An arginine on one of the target's helices stood out in the starting complex, held by a salt bridge, a hydrogen bond and the packing of aromatic rings. It belonged to a glutaredoxin domain-containing protein from Armatimonadota, and the binder was an antibody Fv.

Target sequence: MASRITLYGKPNHPDVKRLKREMKVMYVEYDVRDPAEDARARQRLADELGAVPAVPIVEVKRADGDGSVFLVNPDEPTLRQSLYSEDILSITAYWV

Starting design: VH: EVQLVQSGAEVKKPGASVKVSCKASGYTFAFYLMHWVRQAPGQGLEWMGRINLYNGNTNYAQKFQGRVTMTRDTSISTAYMELSRLRSDDTAVYYCARELGDYWGQGTLVTVSS VL: QSVLTQPPSVSEAPRQRVTISCSGSSSNIGRNDVHWYQQLPGKAPKLLIYYNDFRLAGVSDRFSGSKSGTSASLAISGLQSEDEADYYCAAIDNSLRAFVFGGGTKLTVL

The predicted pose of the binder on its target:
């Protein structure tokens, strides 16, 4: 079953490492795709954003099933807000 | 700056209850889990439970199940821990801690004596 | 009777290196990440290391963590007198469905 969160970016990018750490602290599941090596990921970003940004992108599938929210290199409060708004963190799925 | 400020020390008799508060500032209160951890004099840290401050859902250590209640009031950014049917071995410093403990309250001493 | 076993005390000379061990089981460290806390006398605990080897912002690189199998270690190099504290490991235990702390290790710098 595919995750509701996808992180787009290069594995060694400092902000990709930061976002992975933040999502690990939140105990959320996510997929990782590298637009430099994944043509379908590159195409999706181009279609949705009009460009393939050099910074990481976080895609969050909406709670109502109507597409996704695309976050451009979000800071932690922005990421948390979106994950709560889309009913990912609002559920008691925190590990323990 | 992030701060967690706890209510003041309490002296209680066995059989009573205590409710400790933890007021948060400097961040979005509901977005972070809150843990409660206690430490008896001269002893180590003991996890009591945690609360998801967004939805109010809790998980308590089995030892405290039935005696502890963790709540929050998001309108004043305050988390609460209530421990009932106190006994002398509940004498401890009680801490609130955000997430994995990147910030801690200053601690609240609860003394239970006859 | 802590689920995670730490030595009650360790000591080492200034500027030397010390390790503090944390021994668990397959229900905790064997499948979950380890976190480390410092508690200076009279103070609240302070997170040092989370998820085995990530240092919290502001924590000196003299502190490092590692995990192997069902055990973990905190290493402190270049020991200073201000490192004298109690140190706790912690992890989730899946059988207890709880966060658990080790019994704590008192570090003395001689």
């Amino acid at each position: 079953m595919a995750s509701r969160i996808t992180l787009y970016g290069k594995p060694n990018h400092p902000d990709v490492k930061r976002l992975k750490r933040e999502m690990k602290v939140m105990y959320v599941e996510y997929d990782v795709r590298d637009p430099a090596e994944d043509a379908r990921a590159r195409q999706r970003l181009a279609d949705e954003l009009g460009a393939v940004p050099a910074v990481p992108i976080v895609e969050v599938k909406r709670a109502d099933g109507d597409g996704s929210v695309f976050l451009v290199n979000p800071d932690e409060p922005t990421l948390r807000q979106s994950l709560y708004s889309e009913d990912i963190l609002s559920i008691t799925a925190y590990w323990v | 700056e992030v701060q967690l400020v706890q209510s003041g020390a309490e002296v209680k008799k066995p059989g009573a209850s205590v409710k400790v508060s933890c007021k948060a500032s400097g961040y979005t209160f509901a977005f972070y889990l809150m843990h409660w951890v206690r430490q008896a004099p001269g002893q180590g840290l003991e996890w009591m439970g945690r609360i998801n401050l967004y939805n109010g859902n809790t998980n308590y250590a089995q030892k405290f199940q039935g005696r502890v209640t963790m709540t929050r009031d998001t309108s004043i950014s305050t988390a609460y821990m209530e421990l009932s049917r106190l006994r002398s071995d509940d004498t401890a410093v009680y801490y609130c801690a955000r997430e994995l403990g990147d910030y801690w309250g200053q601690g609240t001493l609860v003394t239970v004596s006859s | 009777q802590s689920v995670l076993t730490q030595p009650p005390s360790v000591s080492e000379a200034p500027r030397q290196r010390v390790t503090i061990s944390c021994s668990g089981s397959s229900s905790n460290i064997g499948r979950n990440d380890v976190h480390w806390y410092q508690q200076l006398p009279g103070k609240a605990p302070k997170l040092l290391i989370y998820y085995n080897d990530f240092r919290l912002a502001g924590v000196s690189d003299r502190f490092s963590g590692s995990k192997s199998g069902t055990s973990a270690s905190l290493a402190i190099s270049g020991l200073q007198s201000e490192d004298e504290a109690d140190y706790y490991c912690a992890a989730i235990d899946n059988s207890l469905r709880a966060f658990v702390f080790g019994g704590g290790t008192k570090l003395t710098v001689l």

Every structure and outcome here was predicted by computation, and none was measured at the bench. Binder residues are marked heavy or light and numbered sequentially along each chain. Unmarked residues, like that arginine, R80, are the target's. Each trial was compared with the parent, the best design up to that point.

## Trial 1

The first mutations were heavy N52S + light Y50H. The asparagine had grazed Y84 and L89, while the framework tyrosine had hydrogen-bonded to R21 and lain against R21 and V25. The pair scored below the parent. No reliable pose emerged, though the smaller histidine may have covered that helix less well.

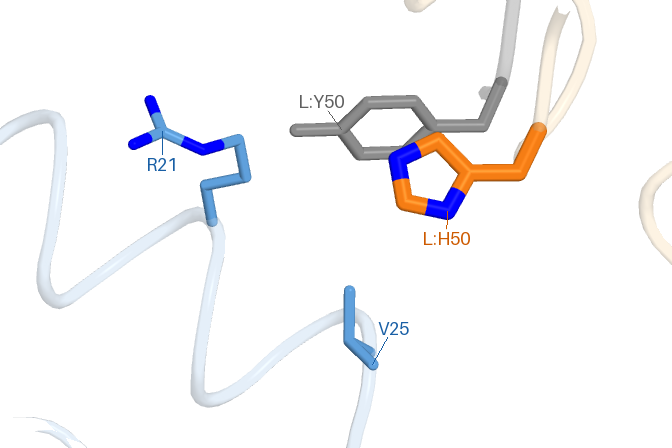
Light Y50H beside R21 and V25, with the old side chain gray, the new one orange and target residues blue. Each close-up shows one of several predicted models, with close polar atoms joined by dashes; a bond that most other predictions lack is treated as absent in the text.

## Trial 2

Heavy F31V + heavy Y54F changed two rings. The first had rested on R80, Q81 and Y84, adding backbone hydrogen bonds, and the second on Y84 and S90. This design scored far below the parent and could not be placed with confidence. Valine's short reach or the missing hydroxyl could have been responsible.

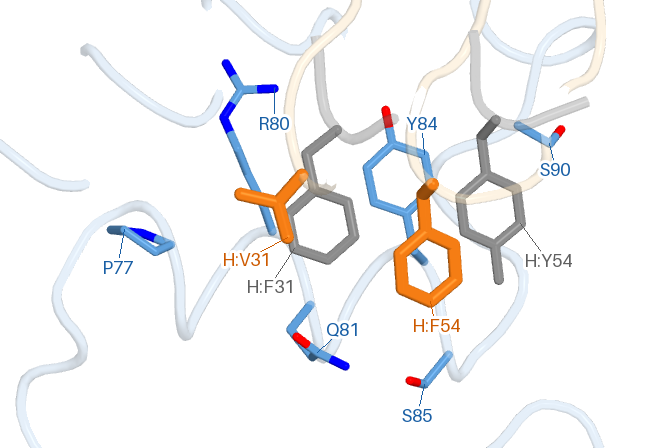
Heavy F31V + heavy Y54F near R80, Q81, Y84 and S90.

## Trial 3

In heavy N55S + light N32F, the heavy asparagine had hydrogen-bonded to the S90 backbone, and the light one had no lasting contact. The result scored far below the parent, its pose uncertain. Perhaps serine fell short of that backbone, or phenylalanine crowded its loop.

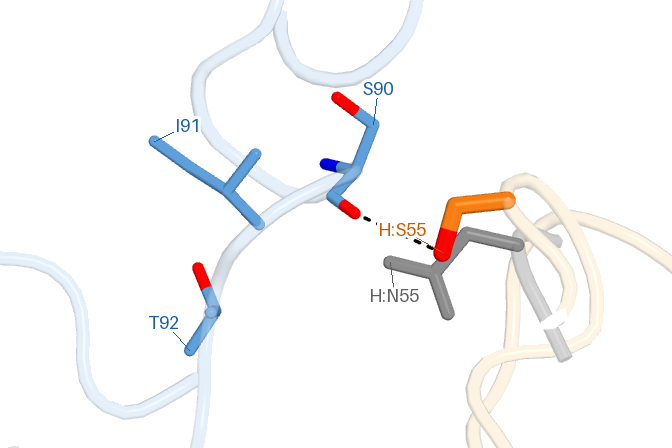
Heavy N55S beside S90, I91 and T92.

## Trial 4

Light I92L altered a CDR-L3 residue that had nestled against Y27, W95 and V96. On its own, it scored far below the parent, leaving no dependable pose. The two side chains are equal in size, so branching apparently mattered in this parent.

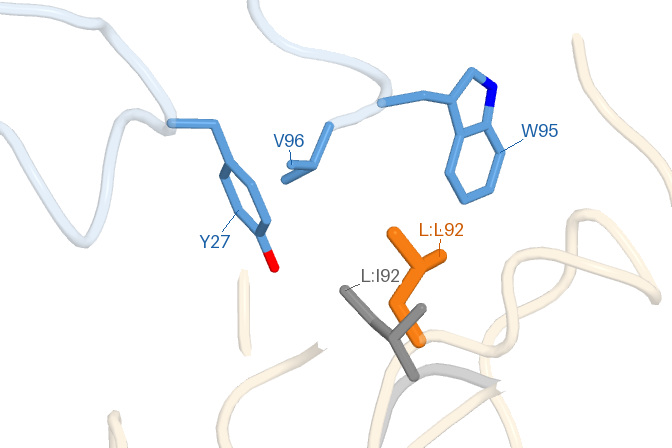
Light I92L with Y27, W95 and V96.

## Trial 5

Heavy Y32A + light Y50E removed the tyrosines lying on R80 and on R21 and V25, respectively. The variant scored far below the parent. Its geometry was unresolved, but lost ring packing was a plausible cause, since arginine offers a flat surface as well as a charge.

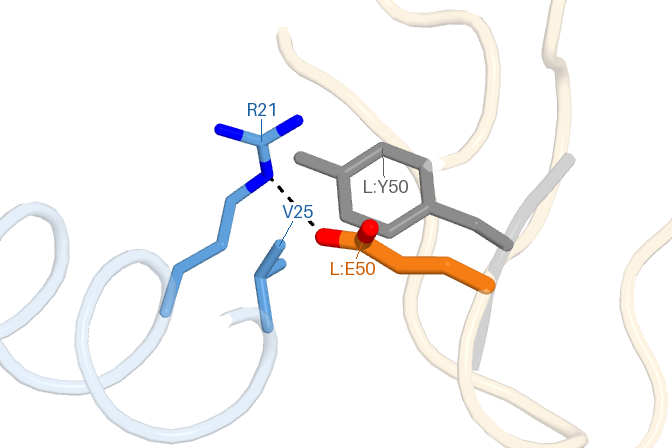
Light Y50E next to R21 and V25.

## Trial 6

Heavy N52Y put a ring in CDR-H2 where asparagine had only brushed Y84 and L89. It scored far below the parent and gave no trustworthy pose. A bulky, rigid side chain probably did not fit there.

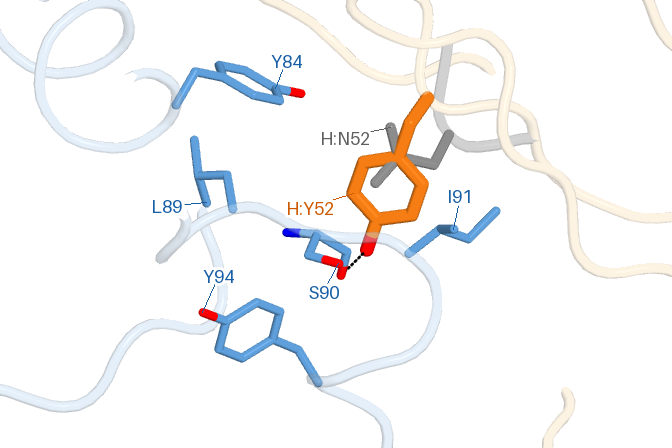
Heavy N52Y among Y84, L89, S90 and Y94.

## Trial 7

Next came heavy F31Y + light N94D. The phenylalanine had covered R80, Q81 and Y84, whereas the asparagine had no regular target partner. Together they scored far below the parent. With no clear pose, the added hydroxyl and the added charge both remained suspects.

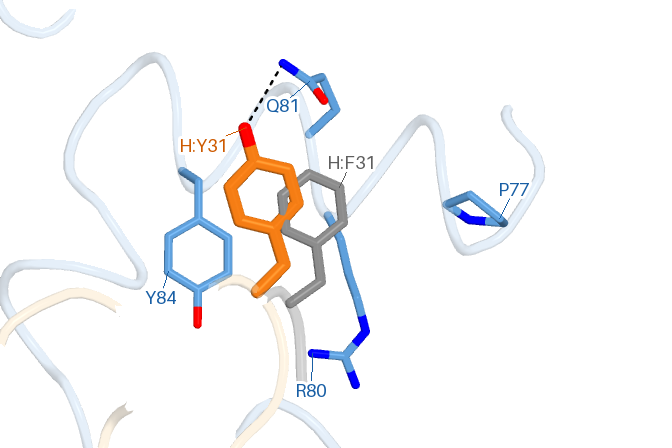
Heavy F31Y facing P77, R80, Q81 and Y84.

## Trial 8

Heavy L33F + heavy N55S enlarged a leucine touching Y94 and shortened the asparagine bonded to the S90 backbone. This combination scored far below the parent, without a settled pose. Heavy N55S had now featured in two losses, though never alone.

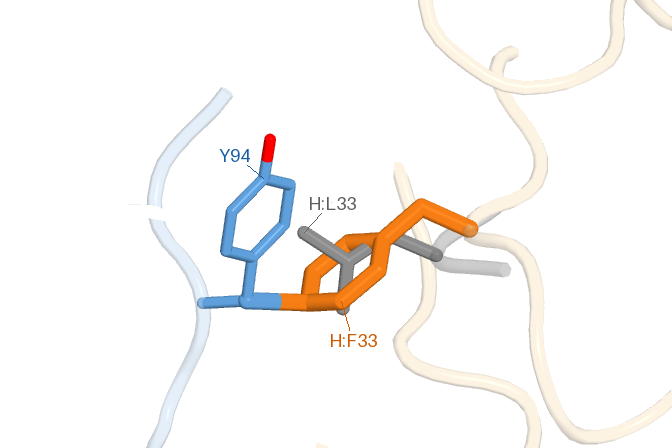
Heavy L33F beside Y94.

## Trial 9

Heavy N57R + light Y51R introduced two arginines. The asparagine had made no consistent contact, while the tyrosine had leaned on K24 and V25 and hydrogen-bonded to the K24 backbone. The design scored far below the parent. No convincing complex formed in the model to show why.

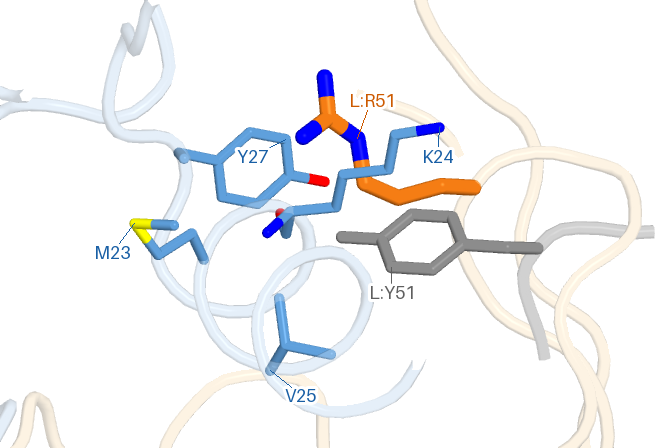
Light Y51R near K24, V25 and Y27.

## Trial 10

Heavy F31W + light Y51S enlarged the ring on R80, Q81 and Y84 and removed the one on K24 and V25. The pair scored below the parent. The pose was doubtful, so crowding at one site and lost packing at the other were only possibilities.

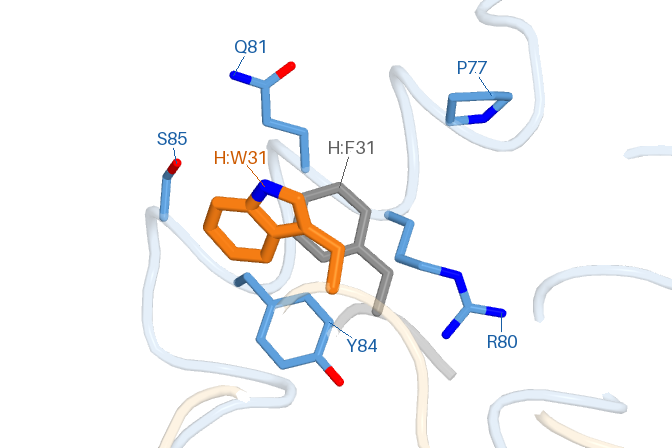
Heavy F31W with P77, R80, Q81 and Y84.

## Trial 11

Heavy N52Q + light Y51R lengthened the amide skimming Y84 and L89 and replaced the tyrosine on K24 and V25. This scored above the parent, and both mutations were carried forward.

Glutamine hydrogen-bonded to the L89 backbone and pressed against S90. Arginine kept the bond to the K24 backbone and lay along K24 and Y27. Elsewhere, heavy F31 reached P77, heavy Y32 bonded to E76 and heavy R50 to the V96 backbone, while some heavy-chain contacts with Y84, S90 and Y94 disappeared. Glutamine's flexible reach may have helped, but neither mutation was tested alone, and the same arginine had lost with a different companion.

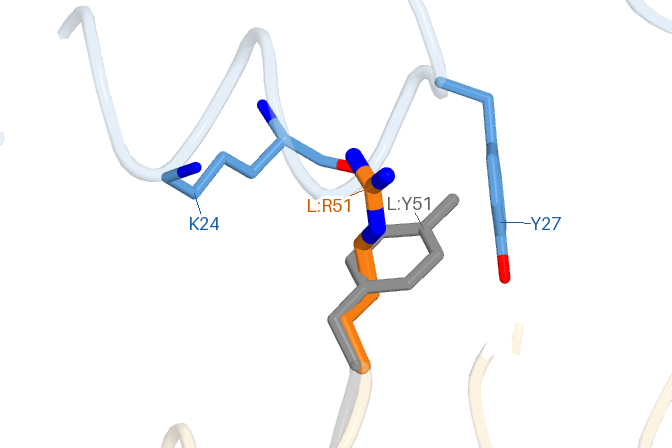
Light Y51R beside K24 and Y27, with the old binder laid onto the new pose.

## Trial 12

In light L56A + light I92L, the original leucine had no stable target contact, and the isoleucine now touched W95 and V96. Scoring above the parent, this design took its place.

Light L92 settled against Y94, while light A56 still lacked a partner. Light H35 gained a hydrogen bond to Y94, heavy R50 bonded to the W95 backbone, and light D33 met Y27. Because light I92L had lost badly in trial 4, its effect seemed to depend on context, either the rearranged interface or the accompanying alanine.

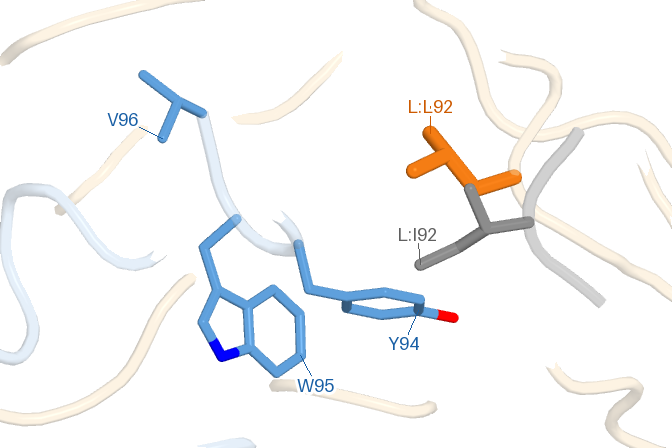
Light I92L near Y94, W95 and V96.

## Trial 13

Light R51K exchanged an arginine that had lain on K24 and Y27, hydrogen-bonding to Y27 and the K24 backbone. Lysine scored far below the parent, with no credible pose. Positive charge was evidently insufficient, probably because lysine lacks arginine's broad, flat array of hydrogen-bond donors.

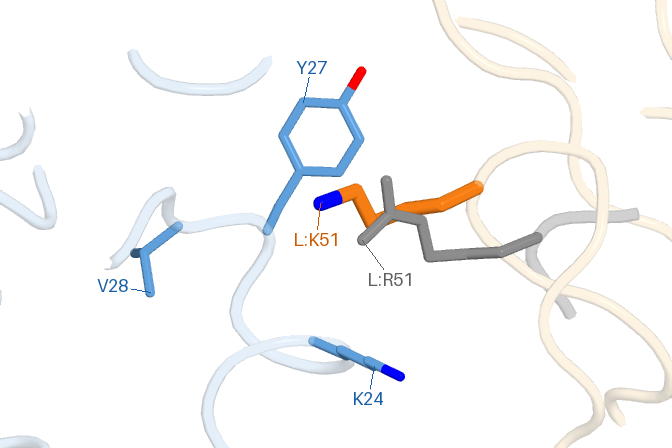
Light R51K with K24, Y27 and V28.

## Trial 14

Light Y50W + light F54L replaced rings that by then rested on V25 and K24, respectively. The pair scored above the parent and was kept. Tryptophan spread across R21, K24 and V25, while leucine hardly reached K24. The larger ring likely suited the valine and the hydrocarbon stems of the basic residues, although leucine's share was not separated.

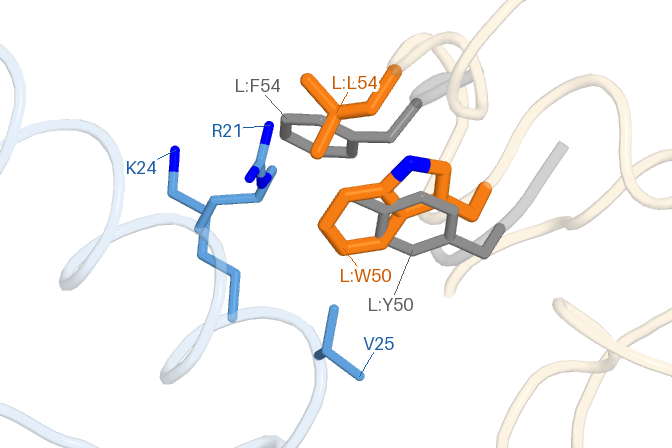
Light Y50W + light F54L beside R21, K24 and V25.

## Trial 15

Heavy Y54V + light F99Y removed a ring lying against Y84 and added a hydroxyl to one just skirting Y94. The mutant scored far below the parent and could not be positioned reliably. Lost aromatic packing or a poorly accommodated hydroxyl might explain it.

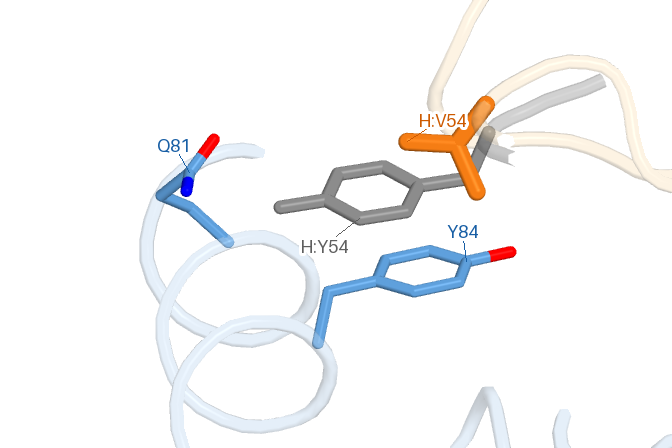
Heavy Y54V next to Q81 and Y84.

## Trial 16

Heavy F31L changed the residue spanning P77, R80, Q81 and Y84, with backbone hydrogen bonds to R80 and Y84. Leucine scored above the parent and was retained. It preserved the packing and the R80 bond, though not the Y84 bond, and heavy Y54 gained a hydrogen bond to Q81. A compact hydrophobe may have covered the helix while leaving room for that tyrosine.

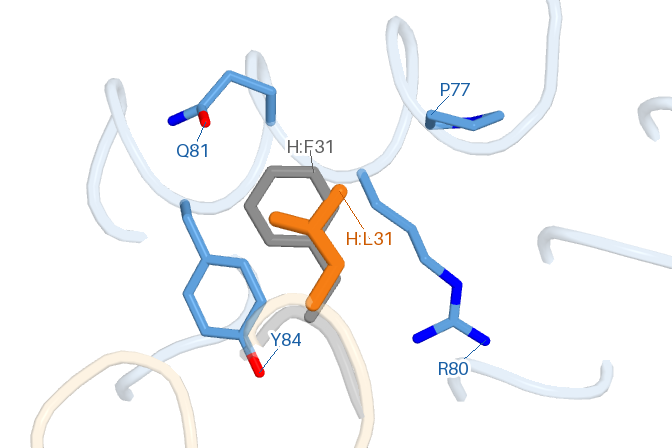
Heavy F31L against P77, R80, Q81 and Y84.

## Trial 17

Light N32K + light W50E replaced an asparagine at the edge of Y94 and the tryptophan over R21, K24 and V25. The design scored below the parent. Lysine bonded to the W95 and V96 backbones, and glutamate formed a salt bridge with R21 and touched V25. However, light H35 switched its hydrogen bond from Y94 to Y27, and light R51 lost its own to Y27. The new polar contacts apparently did not repay what was displaced.

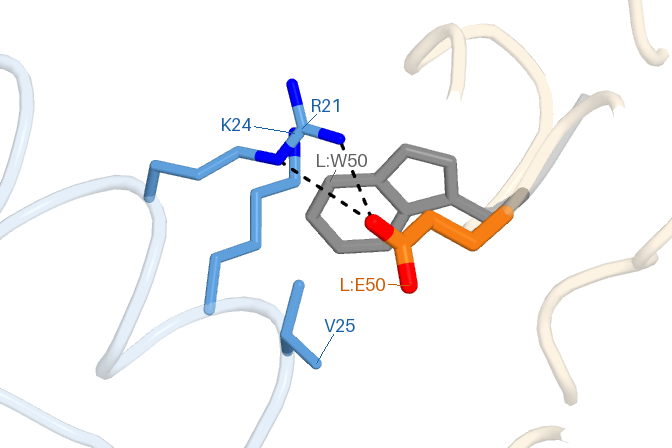
Light W50E near R21, K24 and V25.

## Trial 18

Light N32K came alone, again replacing the asparagine that brushed Y94. It too scored below the parent. Lysine found no lasting partner, and although light L92 reached W95, hydrogen bonds vanished between heavy R50 and W95, light H35 and Y94, and light R51 and Y27. Lysine probably disturbed that network, so the previous loss could not be pinned on glutamate.

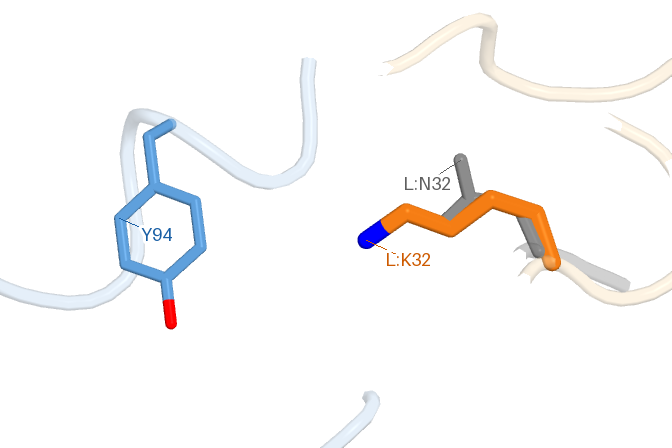
Light N32K beside Y94.

## The overall best

The design from trial 16 was the best, scoring far above the start with a confidently predicted interface. It carried heavy F31L + heavy N52Q + light Y50W + light Y51R + light F54L + light L56A + light I92L.

Final design: VH: EVQLVQSGAEVKKPGASVKVSCKASGYTFALYLMHWVRQAPGQGLEWMGRIQLYNGNTNYAQKFQGRVTMTRDTSISTAYMELSRLRSDDTAVYYCARELGDYWGQGTLVTVSS VL: QSVLTQPPSVSEAPRQRVTISCSGSSSNIGRNDVHWYQQLPGKAPKLLIWRNDLRAAGVSDRFSGSKSGTSASLAISGLQSEDEADYYCAALDNSLRAFVFGGGTKLTVL

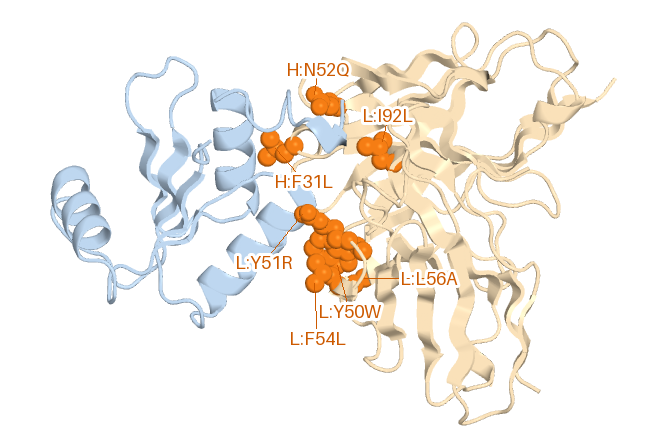
The whole final complex, with the target pale blue, the binder pale orange and side chains that differ from the start as orange spheres.

Around R80, the predictions favored a medium-sized hydrophobe at heavy 31, a salt bridge from heavy E99, and tyrosines at heavy 32 and heavy 54 that combined packing with hydrogen bonds. Toward the target's tail, they favored long polar side chains, heavy Q52 and heavy R50, reaching the S90 and W95 backbones. Y94 and W95 were met by nonpolar surface from heavy L33, heavy L100, light L92 and light F99. Across R21, K24, V25 and Y27, the preferred pairing was a broad ring at light 50 with arginine at light 51.

The predictions disfavored tyrosine at heavy 52 and lysine at light 32 or light 51. Valine or larger rings at heavy 31, and histidine or glutamate at light 50, lost only alongside other mutations, so those warnings were weaker. Even between isoleucine and leucine at light 92, the favored choice appeared to depend on the rest of the design.